# Nanobody side chains against a coil-containing protein

The target was a coil-containing protein, or possibly one domain of it, with this sequence: MSEVEKKREKLIGSIEKLTIALDEAKEEYKAFCQENPYEAPKQPTIHELRMMREKLGESKNEEHDKANKAAARRVERNKTIADAKGE

The starting binder was a nanobody (VHH): QVQLVETGGGLVQAGGSLRLSCAASGRTISTYRMAWFRQAPGTEREFVALIYLLGTTKYADSVKGRFVISRDNDKNMAYLQMNSLKSEDTAIYYCGAVELLSGSYYADPSEYAYWGQGTQVTVSS

Here is the predicted structure of the unmutated complex.
């Protein structure tokens, strides 16, 4: 086995050990959440809804808006192609 | 891009055995975790078995001791040896693959990037 191959296997082994540990941690977390579900979110009052609207009016991210619009255009284009193909 | 094709399904009597094969093409599976899932009519796809790159395995409780997952990276194949089959093992079996660098959780079918078409296993009494 070459020196490159020995190092490759060592790196893979390191990643696998951590991946297995992460998988086991996720198993434990998922089991805990199943036994202890999160509480339902509190419904906001009329006052809280008004405050949230004011805050949203102050903070907009143009970059996120551009990404959302581009994603929407791609979804609509794909639907148009599928409709032409499927009909 | 990895293409997966399952074979080896069929009709078998309870207590019998089948060996499923998953042939991969397009890329080597040497950097992928390989898994089998199954789906019976009217149910969600459920985890059956996983083999990591270096041979560590995980199994659903319902198949432990009866099923054996394996891989042959040189042939670009994964396998599922199914022994002591029961009627509740009747399902379409799917082979899936997840890249080494992915943090995806092995038992969640939505986290798998590649699937085969499935192969039907029917266990009669």
């Amino acid at each position: 086995m070459s020196e490159v191959e020995k190092k490759r296997e060592k790196l893979i082994g390191s990643i696998e050990k951590l991946t297995i540990a992460l998988d086991e941690a996720k198993e434990e977390y998922k089991a805990f959440c199943q036994e202890n579900p999160y509480e339902a979110p509190k419904q906001p009052t009329i006052h809280e809804l008004r405050m949230m609207r004011e805050k949203l009016g102050e903070s907009k991210n143009e970059e996120h808006d551009k990404a959302n619009k581009a994603a929407a255009r791609r979804v609509e284009r794909n639907k148009t192609i599928a409709d032409a193909k499927g009909e | 891009q990895v293409q997966l094709v399952e074979t080896g399904g069929g009709l078998v009597q309870a207590g019998g055995s089948l060996r499923l094969s998953c042939a991969a093409s397009g890329r080597t599976i040497s950097t992928y975790r390989m898994a089998w899932f199954r789906q019976a009519p009217g149910t969600e796809r459920e985890f059956v078995a996983l083999i990591y790159l270096l041979g560590t395995t995980k199994y659903a409780d319902s198949v432990k001791g009866r099923f054996v997952i394996s891989r042959d990276n040189d042939k670009n194949m994964a396998y599922l040896q199914m022994n002591s089959l029961k009627s509740e093992d009747t399902a379409i079996y799917y082979c899936g693959a997840v890249e080494l660098l992915s943090g995806s959780y092995y038992a969640d079918p939505s986290e798998y990037a590649y699937w085969g078409q499935g192969t039907q296993v029917t266990v009669s009494s």

The site was a helical stretch of the target from Glu9 to Lys30, with nonpolar Ile12, Ile15 and Ile20 set among charged residues. Numbering runs sequentially along each chain, not by an antibody scheme. Changes always refer to nanobody residues and their contact partners to target residues. Every structure and binding effect here was computed, not measured. Each variant was compared with the parent sequence, the best design up to that point.

## 1. Leu101Gly

Leu101, in CDR3, only grazed the target's Ile15. Under Leu101Gly, predicted binding was worse, and the variant could not be placed reliably on the target. Leucine may have helped shape the loop despite its marginal contact.

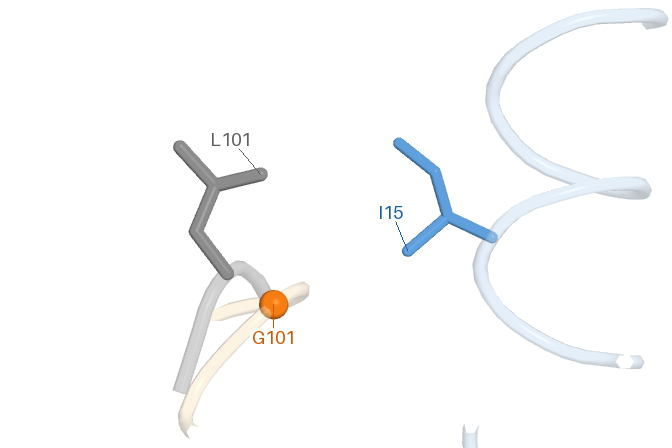
Leu101Gly near Ile15, with the old side chain gray, the new one orange and target residues blue, as in all close-ups. Here and below, any dashes link polar atoms that lie close in one sampled model; the text counts only contacts that most of the models share.

## 2. Arg33Leu, Leu54Glu, Leu100Phe and Tyr105Ala

Arg33 (CDR1) lay against Thr19, and Leu100 (CDR3) against Ile15. Leu54 (CDR2) touched Ile12 and Glu16, while Tyr105 (CDR3) stretched across Asp23, Lys26, Glu27 and Lys30. Relative to the parent sequence, this variant was predicted to bind far worse.

No dependable complex emerged. Removing the broad Tyr105 ring or placing an acid near Glu16 could have been costly, but neither change was isolated.

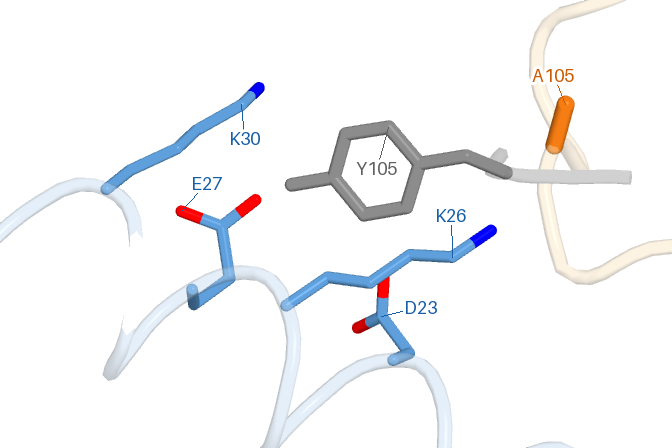
Tyr105Ala with target Asp23, Lys26, Glu27 and Lys30.

## 3. Leu53Met, Thr56Ser, Lys58Pro and Tyr106Phe

In CDR2, Leu53 touched Ile12 and hydrogen-bonded through its backbone to Glu16, Thr56 met Ile20, and Lys58 formed salt bridges with Glu24 and Glu27. Tyr106, in CDR3, rested on Asp23 and Glu27 and hydrogen-bonded to the latter. The computed result was a large loss of binding.

The binding geometry became uncertain. Losing both the lysine charge and the tyrosine hydroxyl plausibly weakened recognition of the acidic residues.

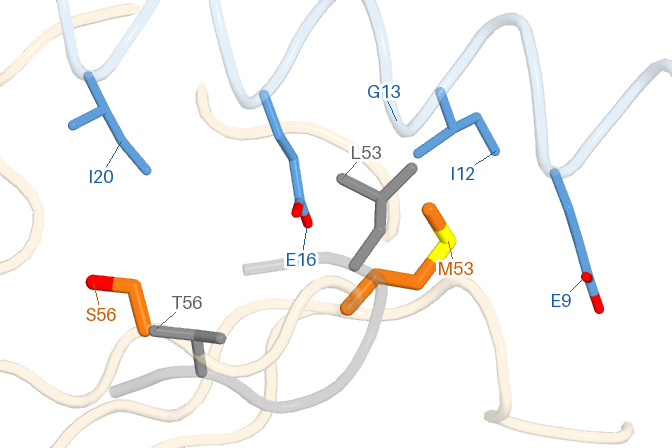
Leu53Met and Thr56Ser with target Glu9, Ile12, Gly13, Glu16 and Ile20.

## 4. Leu100Phe

Leu100 contacted Ile15. With phenylalanine there, affinity was estimated to be higher than that of the parent sequence.

The ring reached Ile12 as well as Ile15, and neighboring Leu101 settled against Ile15. A larger nonpolar surface probably covered this greasy patch more fully. Leu100Phe was carried forward, although it had also been part of the losing variant 2.

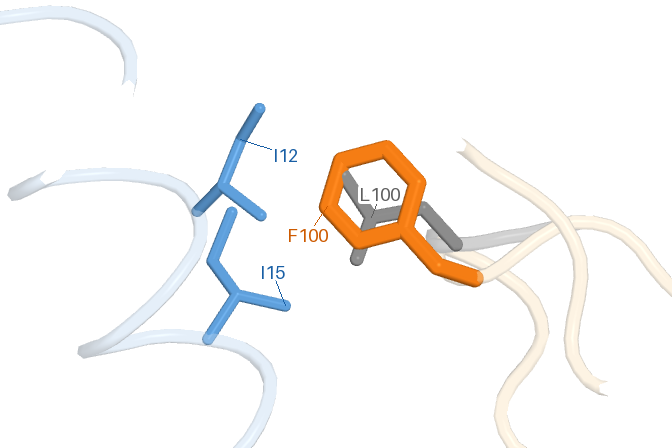
Leu100Phe with target Ile12 and Ile15.

## 5. Tyr52Leu

Tyr52, in CDR2, lay against Glu16 and Ile20 and hydrogen-bonded to Asp23. With Tyr52Leu, the parent sequence was expected to remain by far the better binder.

The model offered no trustworthy arrangement. Leucine lacks both the flat ring and the hydroxyl, which together probably let tyrosine span the nonpolar and acidic parts of the helix.

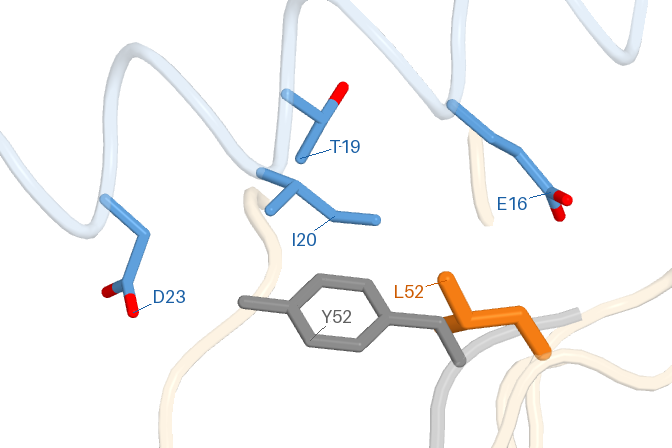
Tyr52Leu with target Glu16, Thr19, Ile20 and Asp23.

## 6. Tyr52Glu, Leu54His, Phe100Met and Gly103Met

Tyr52 spanned Glu16, Ile20 and Asp23, and Phe100 covered Ile12 and Ile15. Leu54 touched Glu16 and bonded to it through the backbone, while the backbone of Gly103 (CDR3) hydrogen-bonded to Lys26. Predicted binding suffered greatly.

The variant found no convincing placement. With so much of the interface altered, no single cause could be assigned.

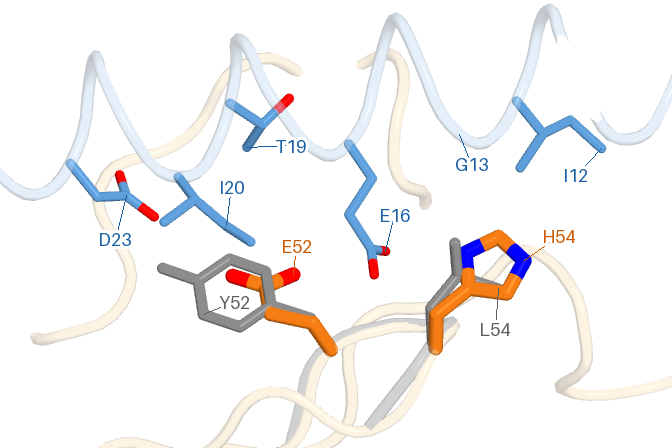
Tyr52Glu and Leu54His laid onto the parent's pose, with target Ile12, Gly13, Glu16, Thr19, Ile20 and Asp23.

## 7. Tyr52Glu

Here Tyr52, the partner of Glu16, Ile20 and Asp23, was changed alone. Under Tyr52Glu, modelled binding was far worse, with no reliable complex.

Glutamate, like leucine, gave up the ring and hydroxyl, and its charge probably repelled Glu16 and Asp23. This change alone could have accounted for the loss in variant 6.

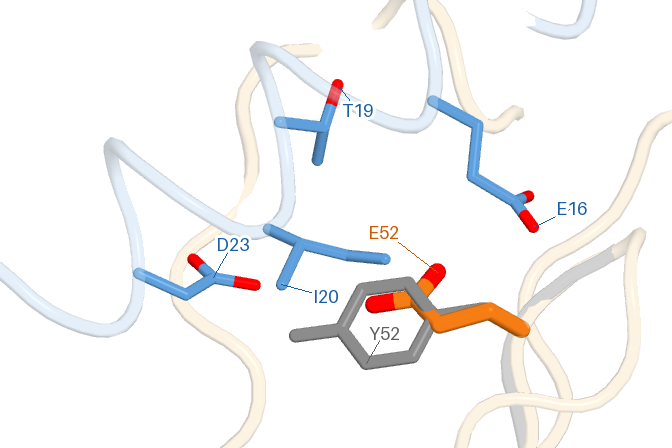
Tyr52Glu laid onto the parent's pose, with target Glu16, Thr19, Ile20 and Asp23.

## 8. Tyr106Pro

Tyr106 lay on Asp23 and Glu27, with a hydrogen bond to Glu27. Relative to the parent sequence, Tyr106Pro was predicted to bind far worse.

Its position on the target was unresolved. Proline removed the aromatic surface and the hydroxyl, and may also have distorted the CDR3 backbone.

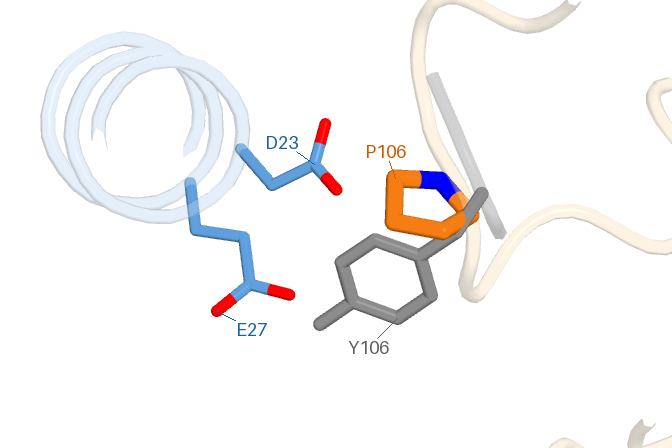
Tyr106Pro with target Asp23 and Glu27.

## 9. Ser104His

Ser104, in CDR3, only brushed Asp23 and Lys26. The prediction for Ser104His was a loss of binding.

Histidine touched the same residues just as lightly, so the contacts did not explain the decline.

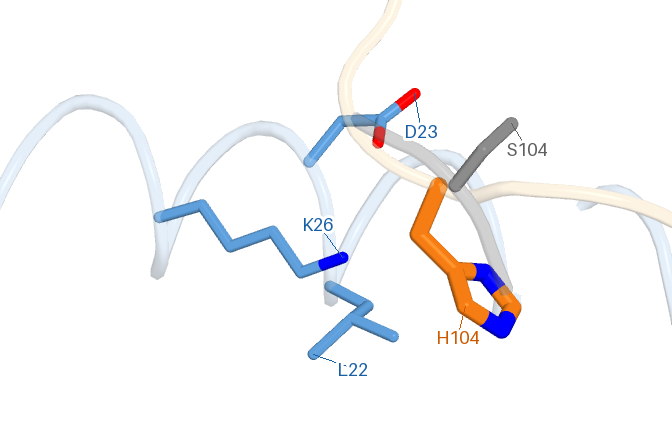
Ser104His with target Leu22, Asp23 and Lys26.

## 10. Leu101Gly

This change was now made beside Phe100, where Leu101 rested against Ile15. The variant's affinity was estimated to be lower than that of the parent sequence.

Gly101 made no lasting contact, Phe100 lost Ile12, and Tyr52 shifted its packing from Glu16 to Asp23. An Arg33 salt bridge to Asp23 and a Ser104 backbone hydrogen bond to Lys26 appeared but did not compensate. Leu101 may have helped seat the neighboring ring.

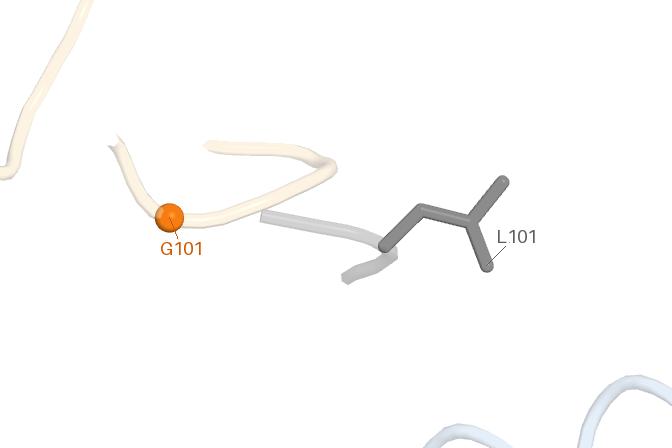
Leu101Gly with the old binder laid onto the new pose and no target residue close enough to draw.

## 11. Phe100Tyr

Phe100 covered Ile12 and Ile15. With Phe100Tyr, the parent sequence was expected to stay much the stronger binder.

No credible complex was obtained. The only addition was a hydroxyl, which may have been crowded or left without a polar partner against the isoleucines.

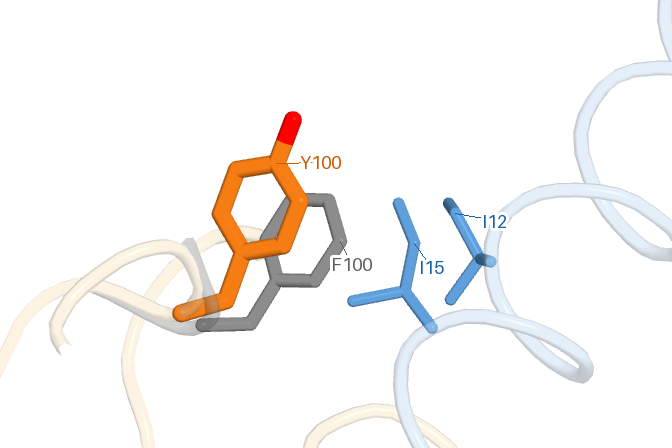
Phe100Tyr with target Ile12 and Ile15.

## 12. Arg33Tyr, Tyr52Trp, Phe100Leu and Leu101Gly

Arg33 skimmed Thr19 and Asp23, and Tyr52 engaged Glu16, Ile20 and Asp23. Phe100 and Leu101 shared Ile15, with Phe100 also reaching Ile12. Computed binding fell sharply.

The placement was again unreliable. Leu100 and Gly101 had each been less favorable before, and tryptophan may have fitted poorly at position 52. The effect of Arg33Tyr could not be separated from theirs.

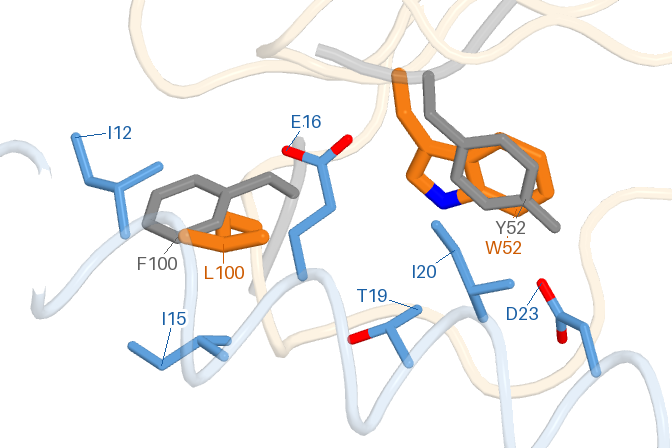
Tyr52Trp and Phe100Leu with target Ile12, Ile15, Glu16, Thr19, Ile20 and Asp23.

## 13. Tyr106Phe

Tyr106 offered its ring to Asp23 and Glu27 and a hydrogen bond to Glu27. Under Tyr106Phe, predicted binding was worse.

Phenylalanine kept the packing but lost the hydrogen bond. The decline was smaller than with proline, suggesting that ring and hydroxyl both contributed.

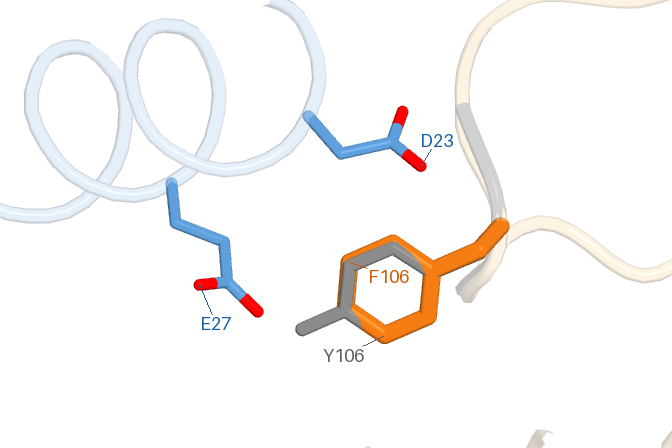
Tyr106Phe with target Asp23 and Glu27.

## 14. Leu101Ile

Leu101 sat against Ile15. Relative to the parent sequence, Leu101Ile was expected to bind worse.

Ile101 had no persistent target contact, although Arg33 gained a salt bridge to Asp23. Isoleucine is as nonpolar as leucine but branches nearer the backbone, so shape probably mattered here.

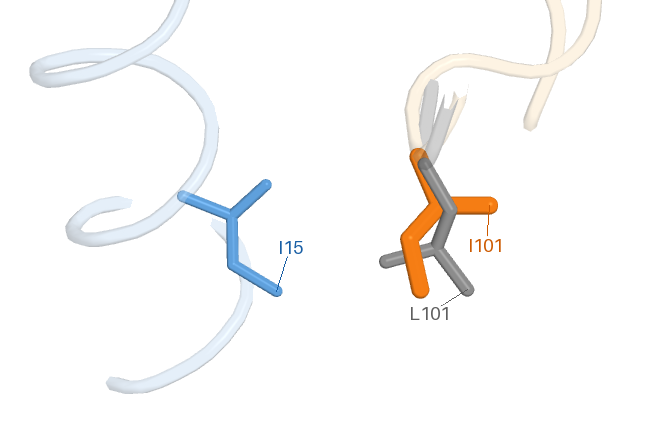
Leu101Ile with target Ile15.

## 15. Arg33Tyr, Leu53Ile, Leu54Phe and Ala107Arg

Arg33 lightly touched Thr19 and Asp23. Leu53 and Leu54 made backbone hydrogen bonds to Glu16, which Leu54 also leaned on, and Ala107 (CDR3) had no regular partner. The computed result was a gain in binding.

Tyr33 lay against Glu16 and Thr19, and Phe54 covered Ile12, Gly13 and Glu16. Ile53 and Phe54 kept the backbone bonds. Arg107 formed salt bridges with Asp23 and Glu27, while Lys58 let go of Glu27 and packed against Glu24. Hydrogen bonding to Lys26 passed from Gly103 to Ser104, and Tyr106 lost Asp23.

Broader aromatic coverage and a positive charge near the acids plausibly helped, but no change could be credited individually. All four were carried forward.

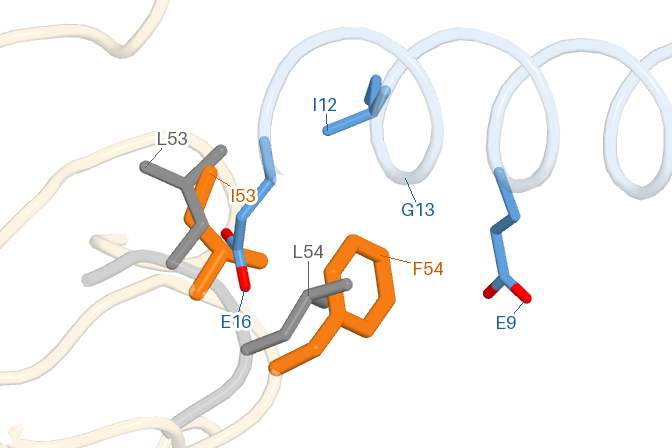
Leu54Phe and Leu53Ile with target Glu9, Ile12, Gly13 and Glu16.

## 16. Val98Ile

Val98, in CDR3, had no sustained contact with the target. With Val98Ile, affinity was estimated to be higher than that of the parent sequence.

Ile98 made none either, so the effect was probably indirect, perhaps through loop positioning. Tyr33 gained a hydrogen bond to Thr19, Tyr106 regained Asp23, and Gly103 took back Lys26 from Ser104, while Tyr105 lost a hydrogen bond to Glu27. Val98Ile was carried forward.

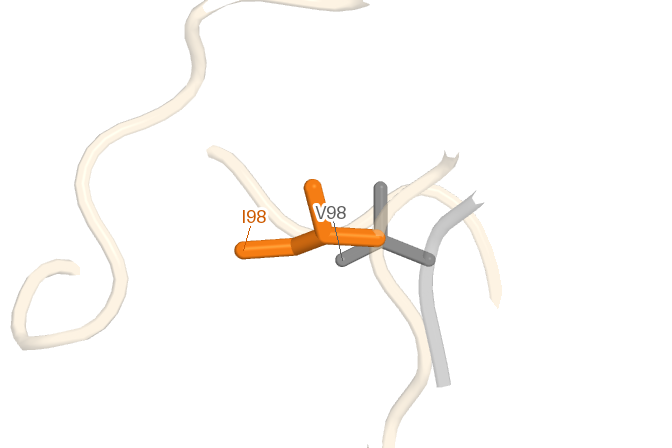
Val98Ile, with no target residue close enough to draw.

## 17. Tyr33Phe, Phe54His, Tyr105Met and Tyr106Phe

Tyr33 and Tyr106 hydrogen-bonded to Thr19 and Glu27, respectively. Phe54 covered Ile12, Gly13 and Glu16, and Tyr105 spanned Asp23, Lys26, Glu27 and Lys30. With these changes, the parent sequence was expected to remain by far the better binder.

No well-defined complex resulted. Lost hydroxyls and reduced aromatic packing may have combined, though only Tyr106Phe had been tested alone.

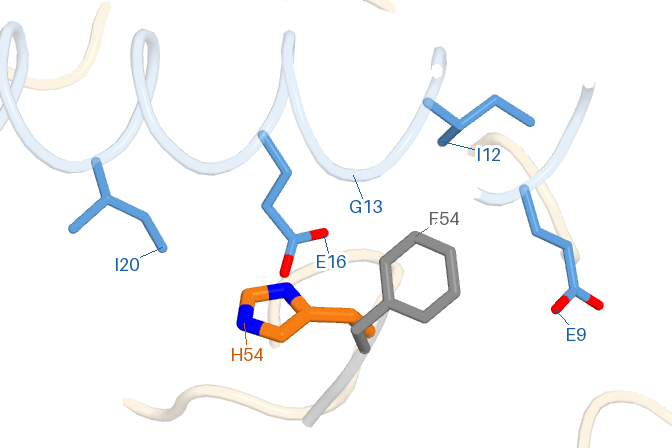
Phe54His laid onto the parent's pose, with target Glu9, Ile12, Gly13, Glu16 and Ile20.

## What the predictions favored

Variant 16 was the best design, carrying Arg33Tyr, Leu53Ile, Leu54Phe, Val98Ile, Leu100Phe and Ala107Arg. It was predicted to bind far better than the starting nanobody, with a confidently modelled interface.

Its sequence was: QVQLVETGGGLVQAGGSLRLSCAASGRTISTYYMAWFRQAPGTEREFVALIYIFGTTKYADSVKGRFVISRDNDKNMAYLQMNSLKSEDTAIYYCGAIEFLSGSYYRDPSEYAYWGQGTQVTVSS

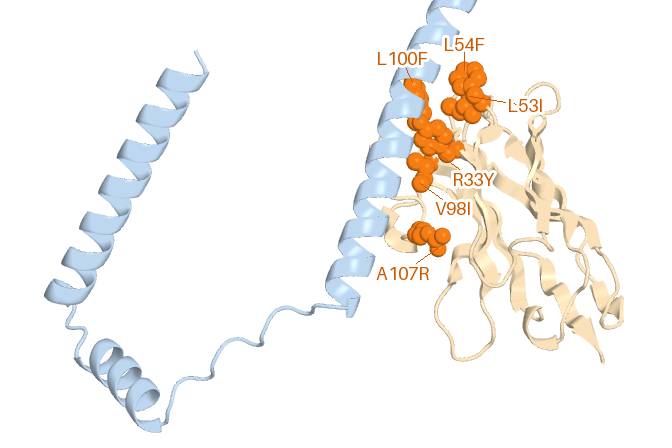
The final complex, with the target pale blue, the binder pale orange and side chains that differ from the start as orange spheres.

Around the target's Ile12 and Ile15, the predictions favored nonpolar side chains of particular shape: Phe100 and Leu101, joined by Ile53 and Phe54, whose backbones held Glu16. Mid-helix, they favored Tyr52, whose ring met Glu16 and Ile20 and whose hydroxyl suited Asp23. Tyr33 bonded to Thr19 nearby, and Thr56 touched Ile20.

At the charged end, the favored design used Tyr105 for broad coverage, Tyr106 for a hydrogen bond to Glu27, and the Gly103 backbone for Lys26. Positive Lys58 and Arg107 paired with Glu24 and Glu27, respectively, and Ile98 appeared to help indirectly. Support for positions 33, 53, 54, 56, 58, 103, 105 and 107 rested only on contacts and combined changes.

The predictions argued against leucine or glutamate at 52, tyrosine at 100, glycine or isoleucine at 101, histidine at 104, and phenylalanine or proline at 106. Overall, they favored plain hydrocarbon against the Ile12 and Ile15 patch, and hydroxyl-bearing rings and positive charges against the acids.